The target is a bulb-type lectin domain protein from a goby (family Gobiidae), and the sequence used here may be only one domain of it. Domains of this family are best known for binding mannose. The binder is a helical minibinder of 83 residues.

Target sequence: MRALQSHSRPTLTLTCALCRTMSRTSISTNQELRCGEFIESLNGEYYAIMQHDSNMVVYKRDHGPVWATGTNQCSGTRLVVQSDGDLVLFDSEKSVVWHSCSHVEPLSSTMRLTMCNNGELCLDNDGDTIWSSRANVEEKKK

Starting binder sequence: QFSESDLFFLEVVEEYLDEGDQQQAFNIVNAYLNSYFSYEQLQSIENKLKAMGLSQEEFKDKLMPIAEILIEIKNEIEELLSQ

Folding the sequences together gives this model.
Amino acid sequence: MRALQSHSRPTLTLTCALCRTMSRTSISTNQELRCGEFIESLNGEYYAIMQHDSNMVVYKRDHGPVWATGTNQCSGTRLVVQSDGDLVLFDSEKSVVWHSCSHVEPLSSTMRLTMCNNGELCLDNDGDTIWSSRANVEEKKK
Amino acid sequence: QFSESDLFFLEVVEEYLDEGDQQQAFNIVNAYLNSYFSYEQLQSIENKLKAMGLSQEEFKDKLMPIAEILIEIKNEIEELLSQ
């Protein structure tokens, strides 16, 4: 499954180079992914995309989904990295559709959500992981 | 016959089921099916499965596309989650 749906393939040099140089690997405090936006792992093997169907999905490129919020029957429009350490999917009326439940104190301006090379979507507070998409890895230790 | 993407999908679902994460297994099946079919097509496939009394082998080989098999898997996982 490809993330760039329905595009014709122009010359490989121009389109692919521009896509790669403009892609992000992370978003930080108070930033968000809106529908159609994504972050991509540095090795290019994984991407996390906020879909127009309200689902937030991590894909392995050219293979398929590896994690999802499961919110495709909801009205979510944006995924927000909050300064309180919660990762929240909101609808257009600011209602919570899904959240990571990773609230921490104190508030932080150094939160970062990263699409990692191992296929995990990780939320860090000042470099310390406070949540990951593979919940059995990190949350059990806290 | 199964593609590379179908085999990868089954592996991911199996890993989540082995870990006991039935909700993520369901999320994966659901995300994969929605990438193939519209809601109306999924409903039509589900209705056909309910109406057919054919053997699994005949169904798989002749009439049922891979997505219909995946809908059966989704329904089995949904039953597990309702327990």

No lab measurement stands behind anything below: the structures are computed models, and each effect was called from a structure prediction model's own confidence in the interface.

The site was centred on a target strand running from H63 to A68, with N55, V57 and K60 on strands beside it and D53, D62, T69, G70, N72, Q73 and R134 on loops around it. Its middle, P65, V66 and W67, is mostly nonpolar, while its rim offers polar groups and the positive charge of R134.

The starting binder met this site with its first two helices. On helix 1, F8 packed against K60, H63, G64 and V66, V12 packed against V66, S5 and Y16 hydrogen-bonded to the backbone of H63 and V66, and E19 formed a salt bridge with R134. On helix 2, I28 covered P65, V66 and W67, A31 and Y32 packed against P65, Q24 and N27 hydrogen-bonded to the backbone of A68, and N30 hydrogen-bonded to N72. This design was the first running best.

## Mutant 1: Q24V + N27V

After Q24V + N27V, the binder was predicted to bind much more loosely, so the starting design remained the running best. Both swaps sat on helix 2. Q24 had packed on the target's W67 and hydrogen-bonded to the backbone of A68; N27 had bonded to that same backbone and packed on G70. With two valines the model found no pose it trusted. A likely reason is that valine's side chain cannot hydrogen-bond, leaving A68's backbone without its partners. The swaps came together, so their shares are unknown.

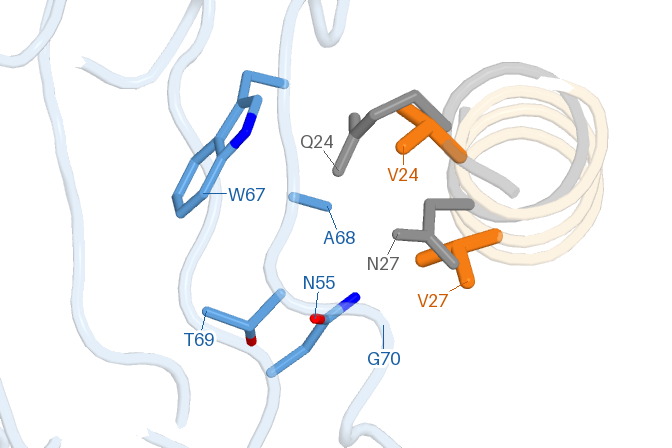
Q24V and N27V laid onto the earlier design's pose, with the old side chains gray, the new ones orange and the target's residues, including W67, A68 and G70, blue. Dashes in these pictures mark polar contacts in a single prediction; the description keeps to bonds found in a majority of the models.

## Mutant 2: V12L + E19D

Introduced into the running best, V12L + E19D produced a predicted loss in binding, and the mutant was set aside. Both residues lie on helix 1. L12 still packed on the target's V66, as V12 had, but D19 no longer held the salt bridge that E19 had made with R134. Aspartate keeps the negative charge on a shorter side chain, so reach may have been the problem. The binder also shifted: F9 gained a contact with P65 while F8 lost G64. The pair leaves open which swap mattered more.

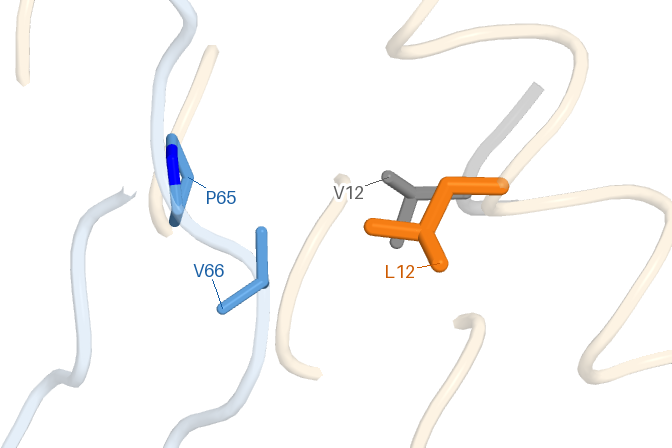
V12L beside the target's P65 and V66.

## Mutant 3: V12M + Y16I

With V12M + Y16I introduced, the predicted affinity of the binder for the target fell sharply, and the running best was unchanged. V12 had packed on the target's V66, and Y16, one turn further along helix 1, had hydrogen-bonded to V66's backbone. The mutant gave no dependable pose, so its new contacts cannot be read. Isoleucine has no hydroxyl and cannot replace tyrosine's hydrogen bond, which may account for part of the loss; what M12 contributed is unclear.

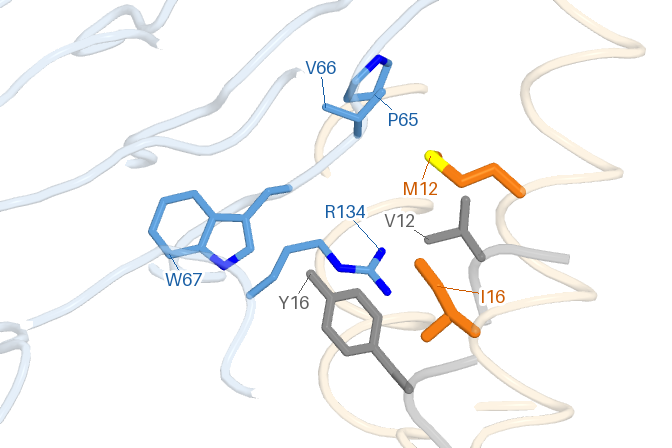
V12M and Y16I near the target's P65, V66, W67 and R134.

## Mutant 4: E19M + Y32D

After E19M + Y32D, the binder was predicted to bind much more loosely, and it was not carried forward. E19, on helix 1, had paired its negative charge with the target's R134. Y32, on helix 2, had packed its ring on P65. Methionine carries no charge to offer an arginine, and aspartate puts a small, charged group where an aromatic ring had met a proline. Either change could plausibly hurt, but the model settled on no reliable pose and the two were not tested apart.

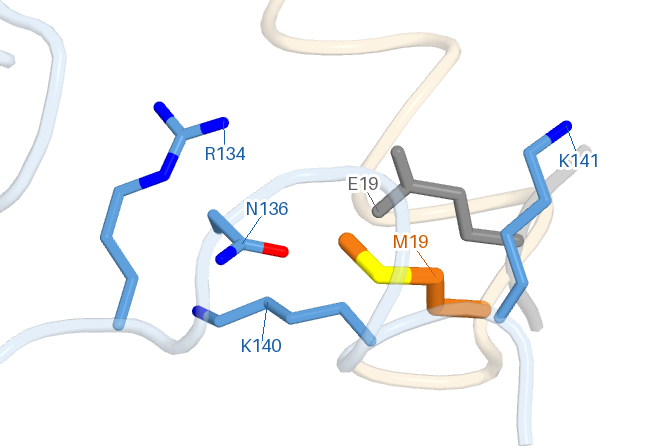
E19M near the target's R134, N136, K140 and K141.

## Mutant 5: V12Q + A31M

Introduced into the running best, V12Q + A31M produced a large predicted loss in binding, so the starting design still stood. V12 had set a small nonpolar side chain against the target's V66, and A31, on helix 2, had packed closely on P65. Glutamine brings a polar amide to a nonpolar contact, and methionine is much bulkier than alanine. Poor polarity at one position, crowding at the other, or both may explain the drop. The predicted pose was too uncertain to show which.

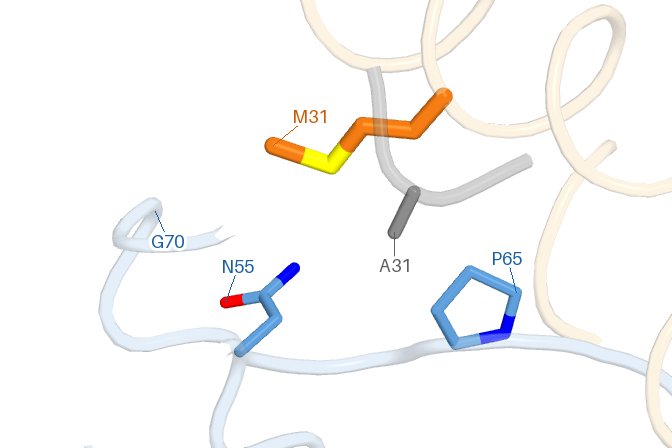
A31M laid onto the earlier design's pose, near the target's N55, P65 and G70.

## Mutant 6: S5K + E76I

With S5K + E76I introduced, the predicted affinity of the binder for the target rose, and this mutant became the running best. S5, near the start of helix 1, had hydrogen-bonded to the backbone of the target's H63. K5 gave up that bond and packed on H63 instead, perhaps because its longer side chain covers more surface. E76, on helix 4, had no steady contact with the target before the swap, and I76 had none after it. The contacts therefore do not say how much each swap contributed.

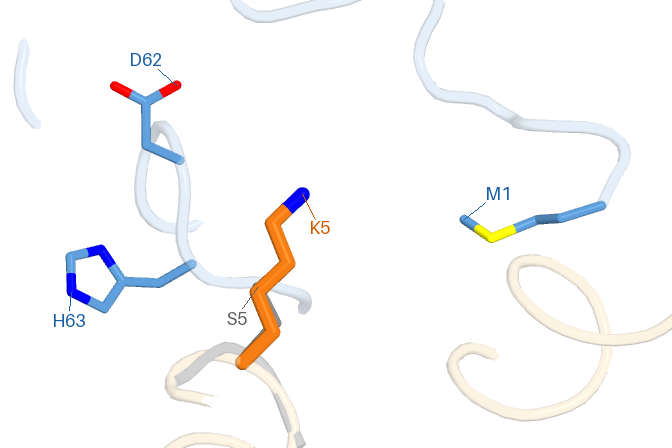
S5K near the target's M1, D62 and H63.

## Mutant 7: F8Y + D21S

After F8Y + D21S, the binder was predicted to bind more loosely, so the running best kept F8 and D21. F8, on helix 1, had packed on four target residues: K60, H63, G64 and V66. Y8 kept only K60 and H63. Tyrosine retains the ring but adds a polar hydroxyl, which may suit the nonpolar part of this surface less well. The pose shifted too, with F9 and Y32 gaining P65 and Y16 losing its packing on R134. D21, in a loop, touched nothing on the target before or after.

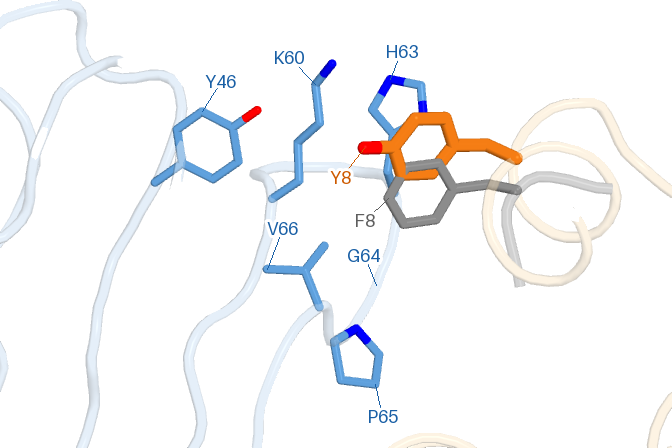
F8Y near the target's Y46, K60, H63, G64, P65 and V66.

## Mutant 8: F8E + Q22P

Introduced into the running best, F8E + Q22P produced a large predicted loss in binding, and nothing was carried forward. Glutamate removed the ring that had packed on the target's K60, H63, G64 and V66, and put a charged group there. K60 might seem a natural partner for it, but a charge fits poorly against V66. Q22, on helix 2, had no steady target contact, though proline often disrupts helices and could have done harm from there. No trustworthy pose emerged to separate the two.

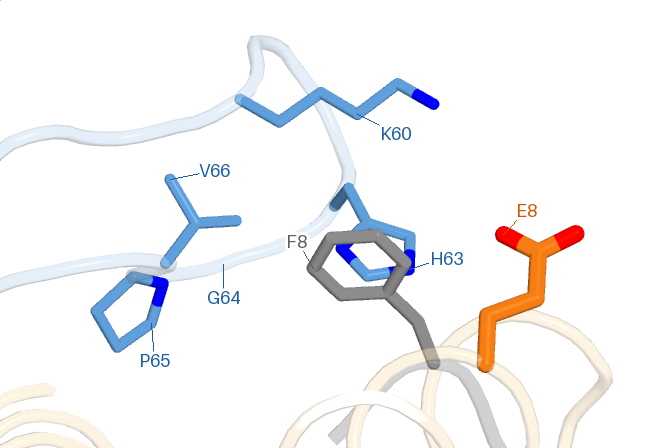
F8E near the target's K60, H63, G64, P65 and V66.

## Mutant 9: P65K + L81Q

With P65K + L81Q introduced, the predicted affinity of the binder for the target rose, and this mutant became the new running best. Both swaps were on the binder's helix 4; the binder's own P65 should not be confused with the target's P65. Neither position had a steady target contact before or after. The one recorded gain was elsewhere, a hydrogen bond from the binder's Q56 to the target's Q73. How swaps so far from the interface led to it is not explained by the contacts.

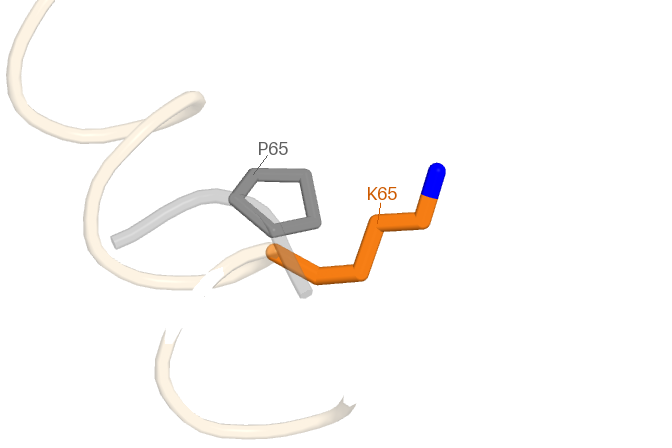
P65K on the binder, with the old binder laid onto the new pose and no target residue close enough to be drawn.

## Mutant 10: F8N + D18Q

After F8N + D18Q, the binder was predicted to bind more loosely, and the running best stayed as it was. N8 both packed on and hydrogen-bonded to the target's H63, but the packing that F8 had made on K60, G64 and V66 was gone, and the pose shifted. One new hydrogen bond probably did not repay the loss of a large nonpolar ring. D18, also on helix 1, made no steady target contact in either form.

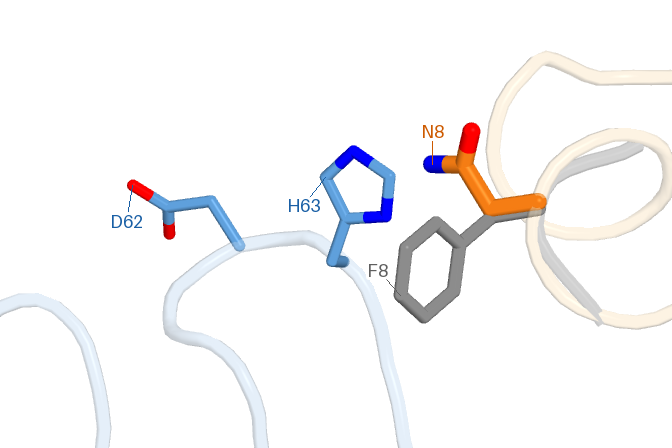
F8N near the target's D62 and H63, with the old binder laid onto the new pose.

## Mutant 11: F8Y + I28D

Introduced into the running best, F8Y + I28D produced a large predicted loss in binding, so both original residues were kept. F8Y had appeared before, beside D21S, with a smaller predicted loss. Here its partner was I28D on helix 2, where I28 had packed on the target's P65, V66 and W67. Aspartate places a negative charge against that nonpolar patch, which may well be why this pair fared worse. The model gave no firm pose to confirm it.

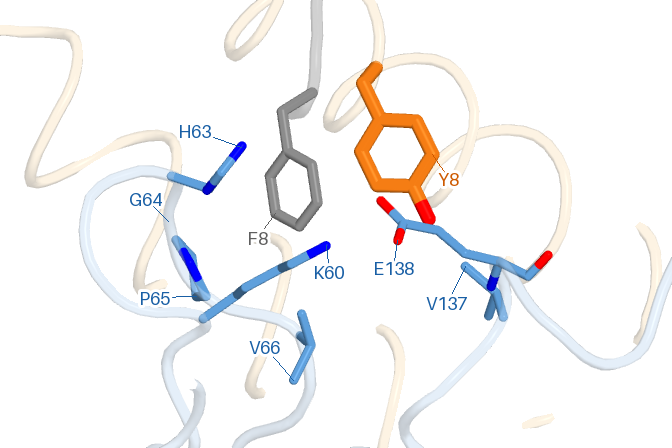
F8Y laid onto the earlier design's pose, near the target's K60, H63, G64, P65, V66, V137 and E138.

## Mutant 12: E40Q + K62A

With E40Q + K62A introduced, the predicted affinity of the binder for the target rose sharply, and this mutant became the running best. E40, on helix 3, and K62, on helix 4, made no steady target contact before or after. The changes appeared elsewhere: Y16 now packed on the target's V66, Y32 on P65 and Y39 on Q73, while the Q56 hydrogen bond to Q73 was lost. Three tyrosines were thus better engaged, but the contacts do not reveal how these two swaps brought that about.

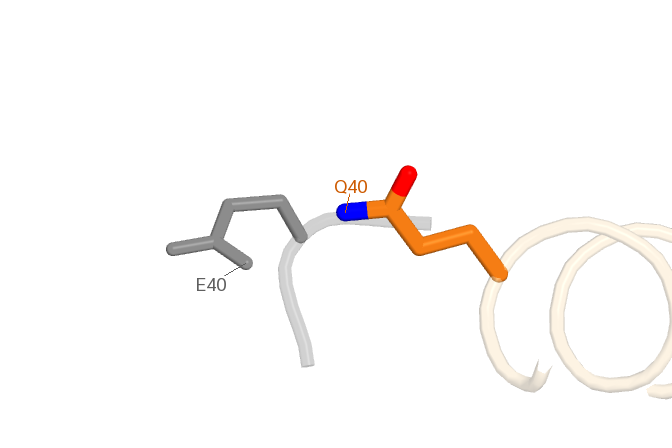
E40Q on the binder, with the old binder laid onto the new pose and no target residue close enough to be drawn.

## Mutant 13: Y16D + Q24V

After Y16D + Q24V, the binder was predicted to bind much more loosely, and it was dropped. In the running best, Y16 packed on the target's V66 and R134 and hydrogen-bonded to R134 and to V66's backbone, while Q24 packed on W67 and bonded to A68's backbone. D16 and V24 held no steady contact, and the binder took up a different pose. Aspartate could in principle attract R134, but it lacks the ring needed to pack on V66 as well. The two swaps cannot be told apart.

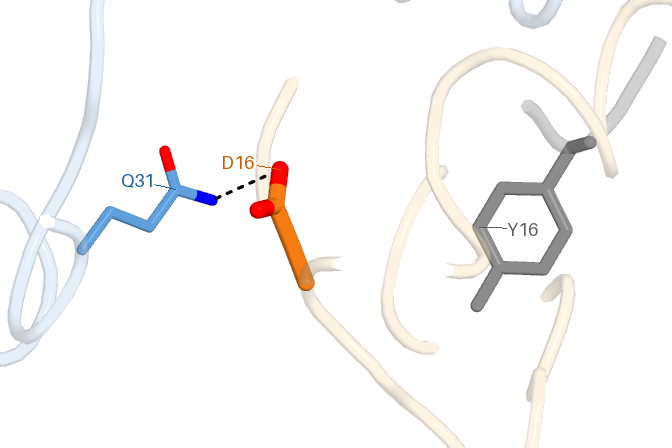
Y16D near the target's Q31, with the old binder laid onto the new pose.

## Mutant 14: F8L + A31F

Introduced into the running best, F8L + A31F produced a large predicted loss in binding, leaving the running best in place. Leucine is nonpolar like phenylalanine but smaller and without a ring, so it may fill less of the surface formed by the target's K60, H63, G64 and V66. At position 31, phenylalanine is far larger than the alanine that had packed on P65, and may have been crowded. The prediction offered no clear pose, and the blame cannot be divided.

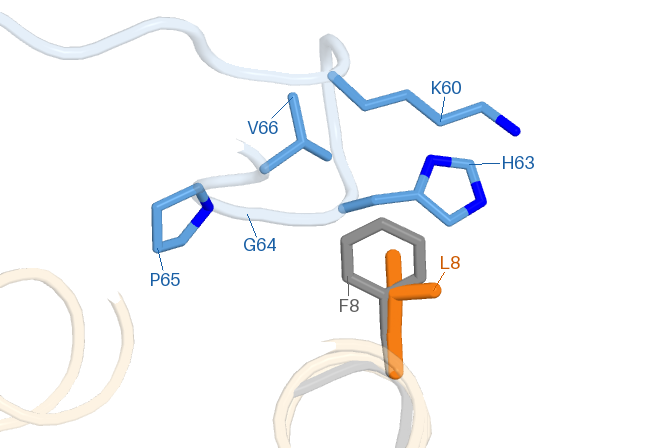
F8L laid onto the earlier design's pose, near the target's K60, H63, G64, P65 and V66.

## Mutant 15: N30T + Y32S

With N30T + Y32S introduced, the predicted affinity of the binder for the target fell, and the running best was retained. By this stage N30 made only a marginal contact with the target's N72, and T30 did the same. Y32 had packed on P65, whereas S32 hardly reached it, and V12 lost its packing on V66. Serine is small and has no ring to lay on a proline, so Y32S looks the likelier cause, although it was not tested alone.

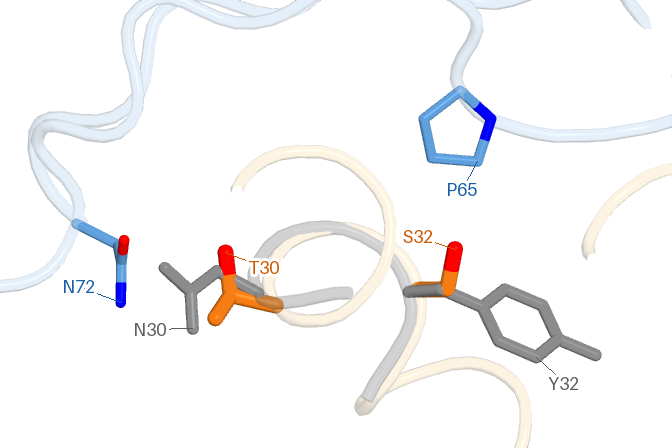
N30T and Y32S near the target's P65 and N72.

## Mutant 16: Y16V + Q24R

After Y16V + Q24R, the binder was predicted to bind much more loosely, so Y16 and Q24 stayed. Valine can make neither the hydrogen bonds nor the aromatic packing that Y16 had made with the target's V66 and R134. Arginine can hydrogen-bond, but it is longer than glutamine and positively charged, which may not suit the place beside W67 and A68. No convincing pose was predicted, so the individual effects remain unknown.

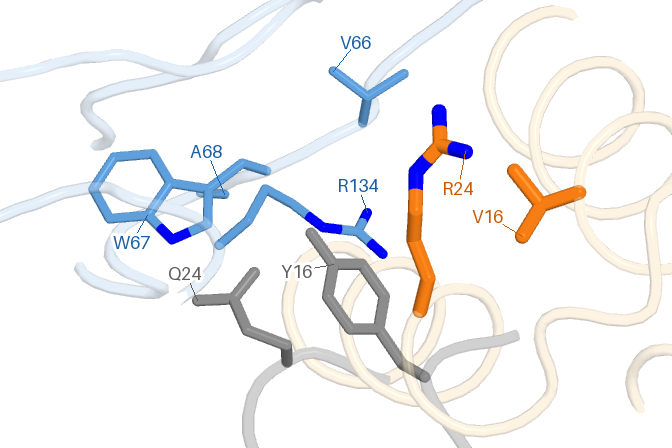
Y16V and Q24R laid onto the earlier design's pose, near the target's V66, W67, A68 and R134.

## Mutant 17: Q24L + Y39R

Introduced into the running best, Q24L + Y39R produced a predicted loss in binding, and neither swap was kept. L24 made only slight contact with the target's W67 and A68, and the hydrogen bond to A68's backbone was gone, as expected of a side chain with no polar group. On helix 3, Y39 had packed on Q73; R39 only grazed N72 and Q73. Y16 also lost its packing on V66 and both of its contacts with R134, so the damage spread beyond the swapped positions.

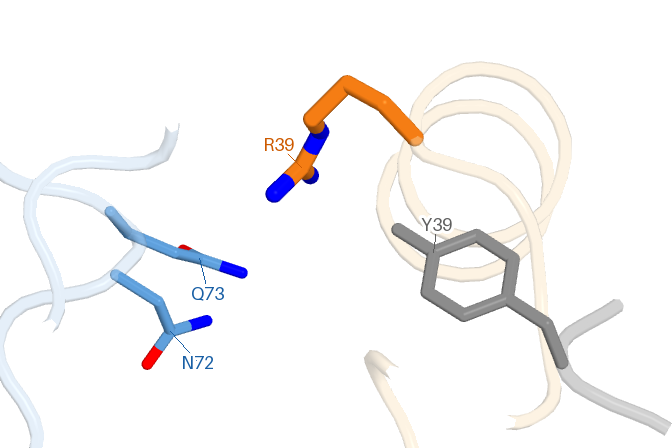
Y39R near the target's N72 and Q73, with the old binder laid onto the new pose.

## The final design

The overall best was the mutant carrying S5K, E76I, P65K, L81Q, E40Q and K62A, predicted to bind far better than the starting design.

Final binder sequence: QFSEKDLFFLEVVEEYLDEGDQQQAFNIVNAYLNSYFSYQQLQSIENKLKAMGLSQEEFKDALMKIAEILIEIKNIIEELQSQ

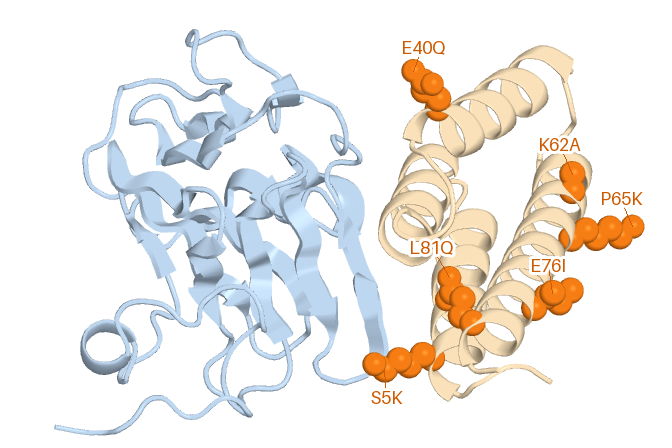
The whole final complex, with the target pale blue, the binder pale orange and the side chains that differ from the start shown as orange spheres.

## What this target wants from a binder

The predictions favored a nonpolar, partly aromatic face against the target's H63 to W67. Position 8 favored phenylalanine: tyrosine, leucine, asparagine and glutamate all came with losses, though always beside a second swap. I28 suited P65, V66 and W67, and its one replacement, a charged aspartate, went with a large loss. V12 suited V66, but its replacements were never tested alone, and leucine kept the contact.

Around that core, specific polar groups seemed to matter. Position 16 favored tyrosine, which combines a ring with hydrogen bonding; isoleucine, valine and aspartate all accompanied large losses. Position 19 favored glutamate, with the charge and length to reach R134. Position 24 favored glutamine, since valine, leucine and arginine all fared worse in their pairs. N27 probably helps at A68's backbone, on the evidence of one paired swap.

Against the target's P65, the predictions favored a small residue at position 31 and a tyrosine at 32. Y39 appeared useful beside Q73, while N30T left a marginal contact unchanged.

The things to avoid are charge against the nonpolar centre, bulk at position 31, and loss of the side chains that bond to the target's backbone. Every predicted gain came from pairs in which at least one swap lay away from the interface, so such positions deserve exploring, even though the contacts do not explain why they helped.